Researcher: The target is tyrosine recombinase XerD: METVNNNLQQFLHFQKVERGLSNNTIQSYGRDLKQYIQYVERVEEIRSARNITRETILHYLYHLREQGRAETSIARAVAAIRSFHQFLLREKLSDSDPTVHVEIPKATKRLPKALTIEEVEALLNSPQGRDPFSLRNKAMLELLYATGMRVSELIGLTLSDIHLSMGFVRCLGKGNKERIIPIGQVATEAVESYLANGRGKLMKKQSHDHVFVNHHGRPLSRQGFWKMLKQLAKNVNIDKPLTPHTLRHSFATHLLENGADLRAVQEMLGHADISTTQIYTHVTKTRMRDVYAHFHPRA

The starting minibinder is: MTEEEKKKEKFEVLQDFLLEVVADSPSKEMAKEVMDHAKKYFGEKYIEFQYEQYEKLFKGEITKEEFKEALRKYRKSQ

Structure prediction before any mutation:
Amino acid sequence: METVNNNLQQFLHFQKVERGLSNNTIQSYGRDLKQYIQYVERVEEIRSARNITRETILHYLYHLREQGRAETSIARAVAAIRSFHQFLLREKLSDSDPTVHVEIPKATKRLPKALTIEEVEALLNSPQGRDPFSLRNKAMLELLYATGMRVSELIGLTLSDIHLSMGFVRCLGKGNKERIIPIGQVATEAVESYLANGRGKLMKKQSHDHVFVNHHGRPLSRQGFWKMLKQLAKNVNIDKPLTPHTLRHSFATHLLENGADLRAVQEMLGHADISTTQIYTHVTKTRMRDVYAHFHPRA
Amino acid sequence: MTEEEKKKEKFEVLQDFLLEVVADSPSKEMAKEVMDHAKKYFGEKYIEFQYEQYEKLFKGEITKEEFKEALRKYRKSQ
């Protein structure tokens, strides 16, 4: 699959070679489109230009307005984005031009806000049934919260990545970088329950090793995950739009807030500053204390 | 893996997760929210440096990997 960043390089080369544009013009397009592509890949978690939608672009324009960009700067970015997508369509690198009906949004439009602490807790607890889908959804949410991994990484997990008896999962990130992520009792139990009582029932006659599967037994898609999450959010009265970044931001702030005992640790150490090691150890200790309470060597 | 090794690895994953959330923030307001929550745990100098690096990243002056590496190096130098 060709990435949007590769498409950007093709576009800039085309503008220089085929159109004869000056280096200053190419540099201006490059800056505007580089920021656009970075937003699309990082915030929207989209790697293929074919998956960029009108909404993706509108959210980027909200982002530019949050930056305090002048209206002329936003208009220039829109022109660059439109030129880029028209190039992709003409070269058959995409199937459609998502810019066709894009208008610069009113100044009152804003990026979706992160979830509150209460909304995060409601979302994490929203899968409550013992049916295979409730077990799957609980396992996915608890694993995302425990590891901070991206949705694209979660839905790509295979059974060989899951090492529950040893208490970790293997995650293959961007650039094929592997990382080993320890997980606590809550995530372990949720994944165990799903693998034991859910996944097999959902697999139907399919044969593959992906952990999370859809209602046909095929690997869960990115779209399937977001559809499921939107339904869970609706069930607990969360009306704000969810994006990849707002979800991760909401989990990060919840994790930091639930480290309320970190102040006590910091005061015990006698420092205004506390190292990231101490933060990590305390947060991990809270989650792992439930495991130790059941398996403490002295107990 | 020993329990001590598990704690160390989980800490590094958590740290990278927090740096990525900041780096990928679509607005300075959202980045500041995470950094402000973390300030009492990481200290003012570290968070001030993170703000400076985030602003460079936000302007496109450095890459996300350069941002993350700068923060890792700063922490090791402390």

Modeller: All structures and outcomes here come from computation, not from experiment.

Researcher: Does the pair E9L and P26H improve binding, or is it a liability?

Modeller: It improves predicted binding. In the binder's first helix, Glu9 only grazes target Tyr280, whereas Leu9 rests against Ile180, Pro182 and Ile279, a nonpolar patch suited to leucine. In the following binder loop, His26 keeps proline's contacts with target Val43 and His245, trades Leu111 for Tyr39, and touches His63 without the former backbone hydrogen bond. The whole binder also shifts, and neither replacement can take sole credit. Both enter the parent sequence.

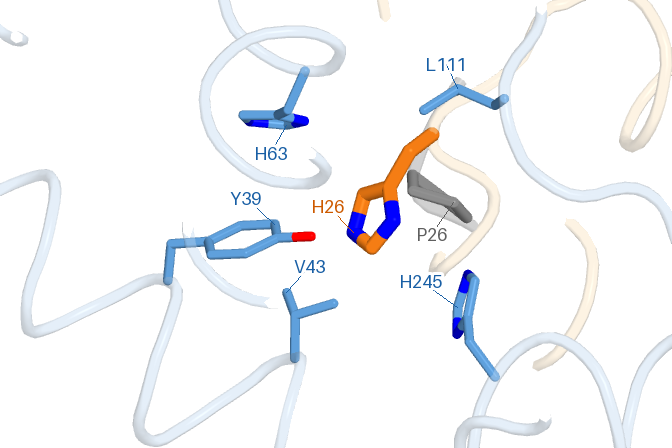
P26H near target Tyr39, His63 and His245, with the old side chain gray, the new one orange and target residues blue. The close-ups each come from a single predicted structure, whose polar contacts are dashed; a bond that most other predictions lack is treated as absent in the text.

Researcher: Is L18D likely to hurt the interaction?

Modeller: Yes, it is predicted to hurt badly. Leu18, in the binder's first helix, lies against target Ala252 and Leu256; with aspartate, no reliable binding arrangement emerges. Burying a charge against these nonpolar residues is probably too costly. Leu18 stays.

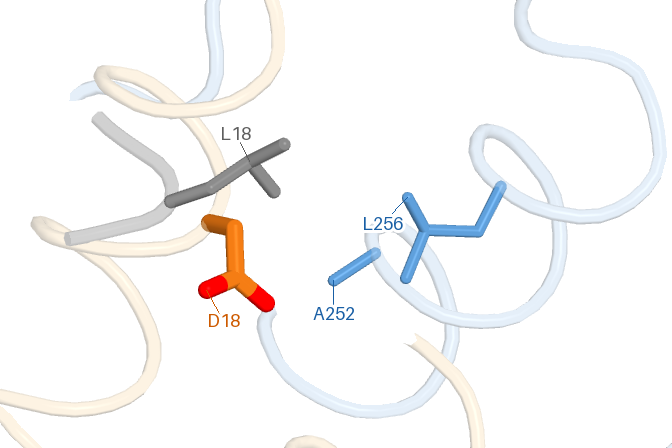
L18D beside target Ala252 and Leu256.

Researcher: State whether M30S is favourable or unfavourable for binding.

Modeller: Strongly unfavourable, by prediction. Met30, in the binder's second helix, contacts target Thr246 and His249, with a backbone hydrogen bond to the latter. The serine variant cannot be placed with confidence, perhaps because so short a side chain leaves that surface uncovered. Met30 stays.

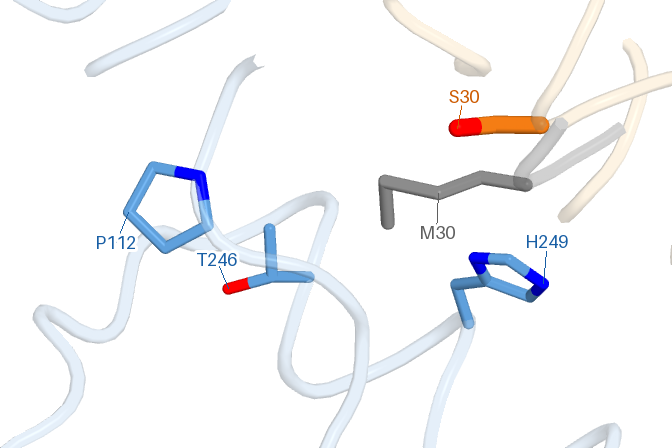
M30S with target Pro112, Thr246 and His249.

Researcher: Does the variant with K7R and G43A bind more tightly than the parent sequence?

Modeller: No; predicted binding is far weaker. Binder Lys7, in the first helix, touches target Val265, while binder Gly43 sits in a loop without lasting target contact. The variant has no dependable placement, and the contacts do not explain why. Neither replacement is kept.

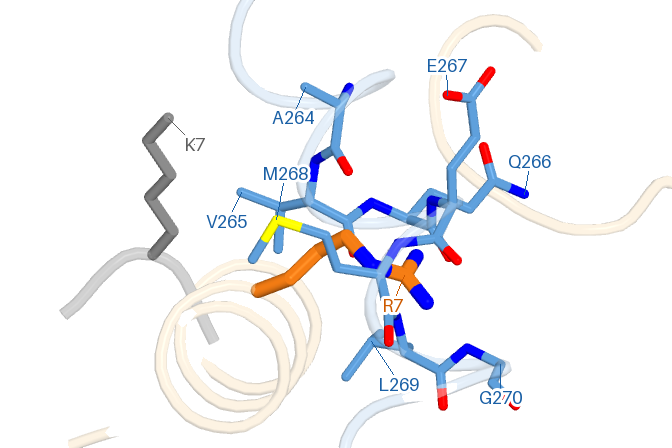
K7R, overlaid on the parent's pose, near target Val265, Glu267 and Met268.

Researcher: Do K6R and D24E compromise recognition of the target?

Modeller: No, predicted recognition improves. Both lie in the binder's first helix. Arg6 keeps lysine's hydrogen bond to the backbone of target Met166, adds one to Gly167 and leans on Pro182. Binder Glu24 keeps aspartate's salt bridge to target Arg150 and backbone hydrogen bond to His245, and also pairs with Arg248. Extra reach may help at either position. Both are carried forward.

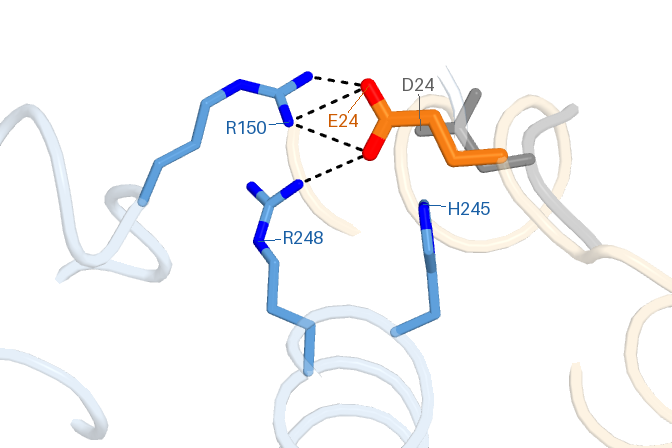
D24E with target Arg150, His245 and Arg248.

Researcher: Is L9E with H37N an improvement or a liability?

Modeller: A serious predicted liability. Binder Leu9 contacts target Pro182, but glutamate merely brushes Thr276. In the binder's second helix, His37 touches target Thr253, Leu256 and Glu257 and hydrogen-bonds to that glutamate; asparagine retains only Leu256. Either loss could matter, and both replacements are dropped.

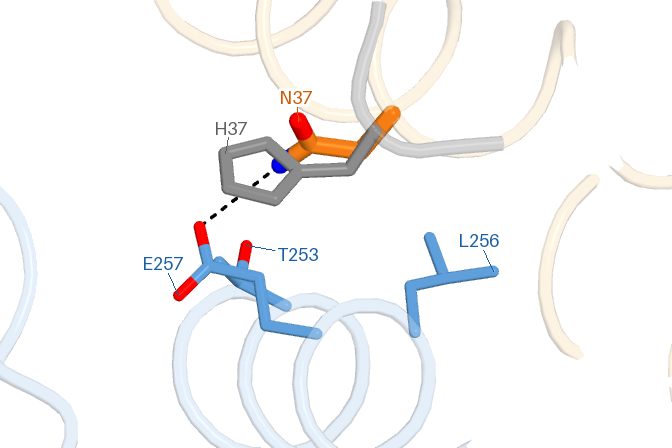
H37N beside target Thr253, Leu256 and Glu257.

Researcher: Is V13A likely to harm the interaction?

Modeller: No, it is expected to help. Valine and alanine at this site in the binder's first helix both touch target Ile181, so the contacts leave the gain unexplained. Ala13 joins the parent sequence.

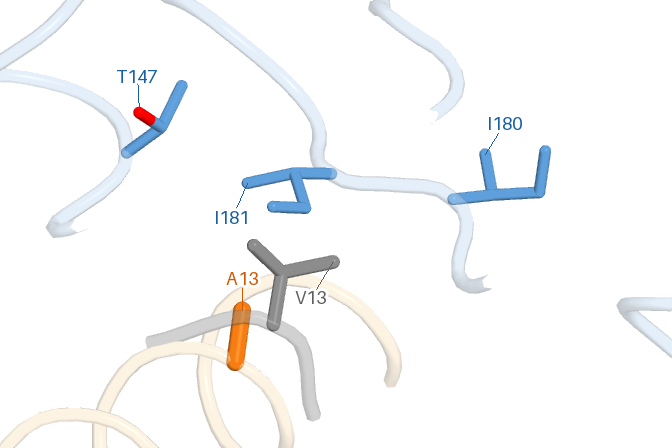
V13A near target Thr147, Ile180 and Ile181.

Researcher: State whether L9R with M30Y is favourable or unfavourable.

Modeller: Very unfavourable in the predictions, with no trustworthy bound arrangement. In the parent sequence, Leu9 meets target Ile180, Pro182 and Ile279, and binder Met30 meets target His245 and His249. Arginine brings charge to a nonpolar patch, and tyrosine may fit less readily than flexible methionine, but their effects cannot be separated. Neither is kept.

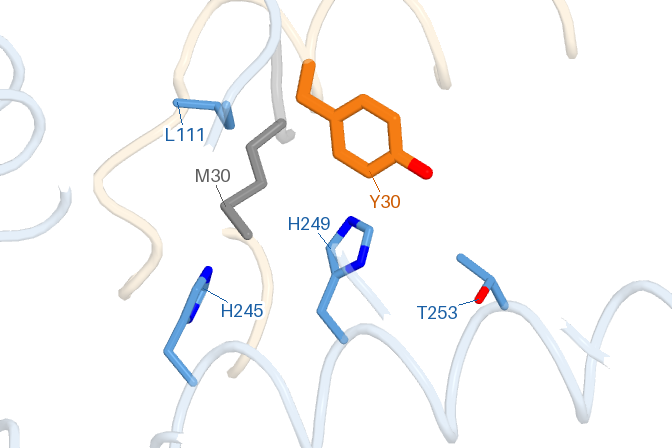
M30Y, overlaid on the parent's pose, near target His245 and His249.

Researcher: Does the E20K variant bind more tightly than the parent sequence?

Modeller: No; modelled binding is much weaker. Glu20, in the binder's first helix, forms salt bridges with target Arg150 and Arg248. Lysine would put a positive charge beside both, which probably explains why the variant finds no convincing position. Glu20 stays.

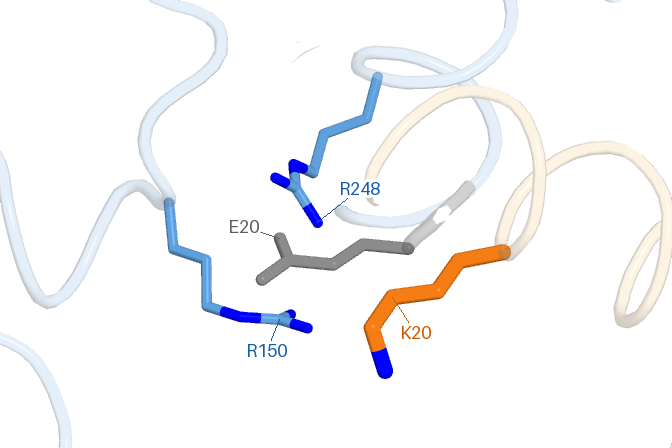
E20K, overlaid on the parent's pose, with target Arg150 and Arg248.

Researcher: Do L14W and L18E compromise recognition?

Modeller: Yes, predicted recognition is severely compromised, leaving the binder's placement uncertain. Along its first helix, Leu14 contacts target Leu262, and Leu18 covers target Ala252 and Leu256. Glutamate probably shares aspartate's difficulty at position 18; tryptophan might crowd its neighbours, but its own effect is unknown. Both leucines remain.

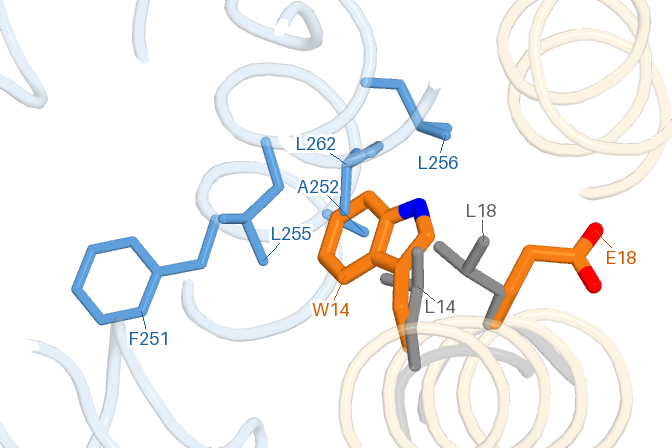
L14W and L18E, overlaid on the parent's pose, near target Ala252, Leu256 and Leu262.

Researcher: Does H26G improve binding, or is it a liability?

Modeller: It is a large predicted liability. Binder His26 rests on target His245, while glycine instead makes a backbone hydrogen bond to target His63. Binder Glu24 also loses its backbone hydrogen bond to target His245. Removing the ring plausibly costs packing and loosens the loop. His26 stays.

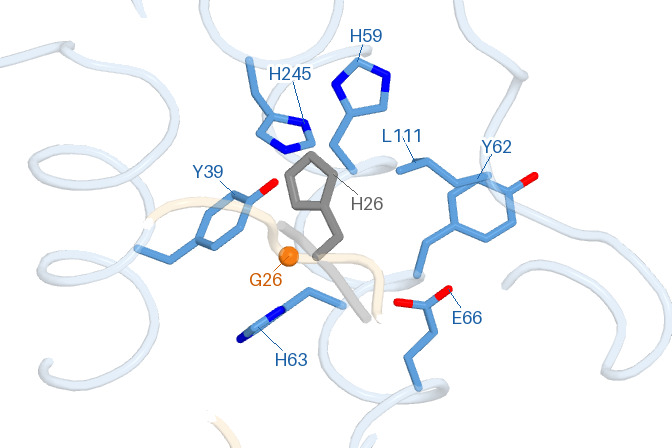
H26G with target Tyr39, His63, Leu111 and His245.

Researcher: Is H37K likely to hurt the interaction?

Modeller: No, it is predicted to help. Binder His37 touches target Leu256 and hydrogen-bonds to Glu257. Lysine contacts both, reaches Thr253 and forms a salt bridge with Glu257. Its long carbon chain and charged tip seem to suit this mixed surface. Lys37 is carried forward.

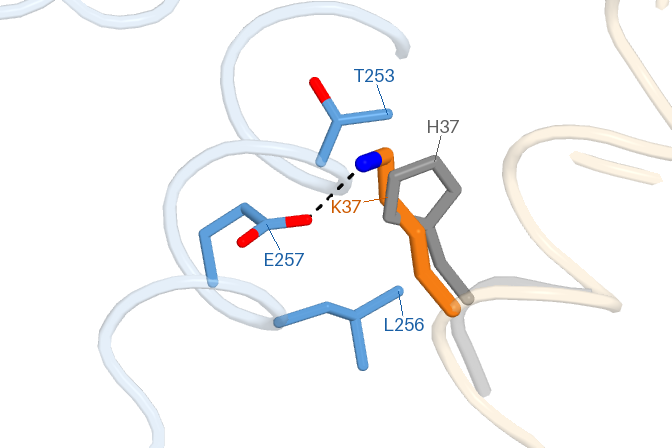
H37K beside target Thr253, Leu256 and Glu257.

Researcher: State whether E24S with K37Q is favourable or unfavourable.

Modeller: Highly unfavourable as modelled, with no reliable complex. Binder Glu24 pairs with target Arg150 and Arg248, and binder Lys37 with target Glu257. Neutral serine and glutamine cannot make these salt bridges, though which loss matters more is unresolved. The parent sequence stands.

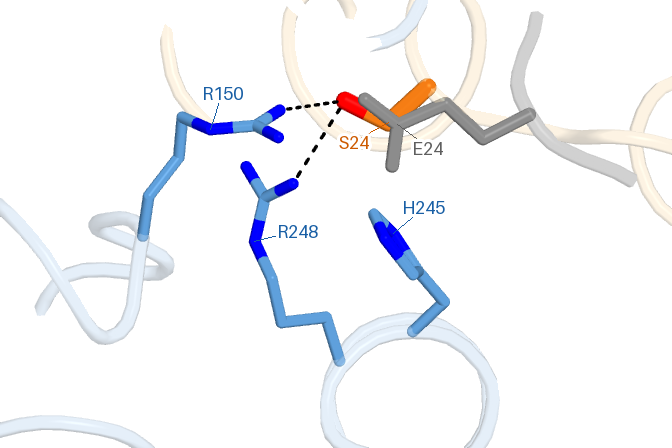
E24S with target Arg150, His245 and Arg248.

Researcher: Does the variant with K8L and D16R bind more tightly than the parent sequence?

Modeller: Yes, predicted binding is tighter. In the binder's first helix, Lys8 touches target Ile279, whereas leucine settles against nonpolar Met268 and Ile274. Binder Asp16 has no persistent partner; arginine lies against target Arg179, despite their like charges. Elsewhere, binder Lys7 gains a salt bridge with target Glu267, and binder Phe11 and Phe17 reach target Met268 and Phe251, respectively. Better nonpolar packing may explain the gain, but neither replacement is isolated. Both are kept.

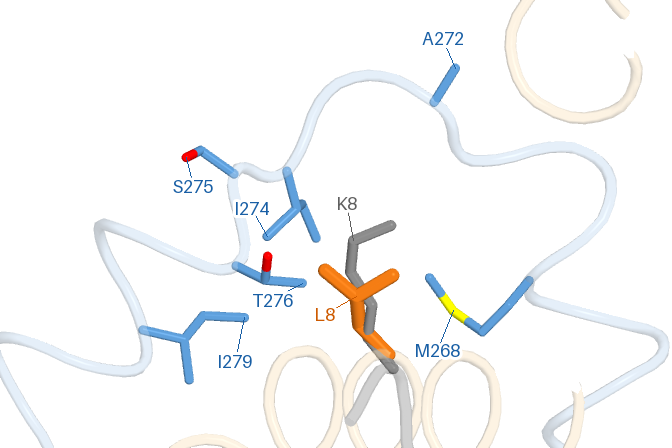
K8L near target Met268, Ile274 and Ile279.

Researcher: Which design is best overall?

Modeller: This last variant, which is predicted to bind far better than the start. It carries K6R, K8L, E9L, V13A, D16R, D24E, P26H and H37K: MTEEERKLLKFEALQRFLLEVVAESHSKEMAKEVMDKAKKYFGEKYIEFQYEQYEKLFKGEITKEEFKEALRKYRKSQ

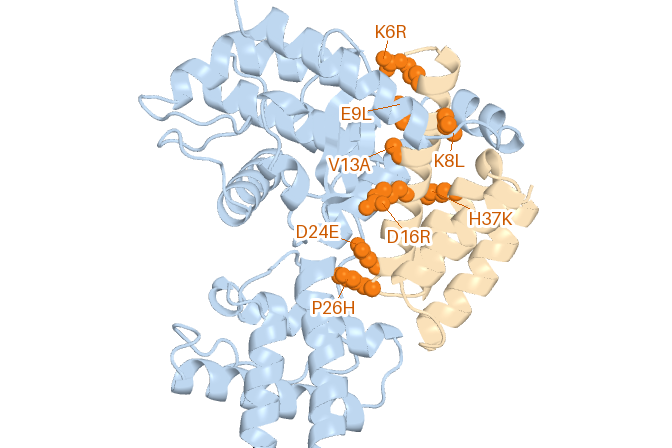
The final complex, with the target pale blue, the binder pale orange and side chains that differ from the start as orange spheres.

Researcher: What does this target want from a binder?

Modeller: The predictions favour a first helix rich in nonpolar contacts: Leu8 on target Met268 and Ile274, Leu9 on target Ile180, Pro182 and Ile279, a small Ala13 on target Ile181, and Phe17, Leu18 and Val21 around target Ala252 and Leu256. They also favour complementary charges, with binder Glu20 and Glu24 facing target Arg150 and Arg248, and binder Lys37 facing target Glu257. Binder Arg6 donates hydrogen bonds to the target's backbone, while binder His26 and Met30 cover target His245 and His249.

The clearest things to avoid in the binder are negative charge at 18, positive charge at 20, and cutting back to glycine at 26 or serine at 30. Charge at 9 and neutral replacements at 24 and 37 also look unfavourable, although that evidence comes only from paired replacements.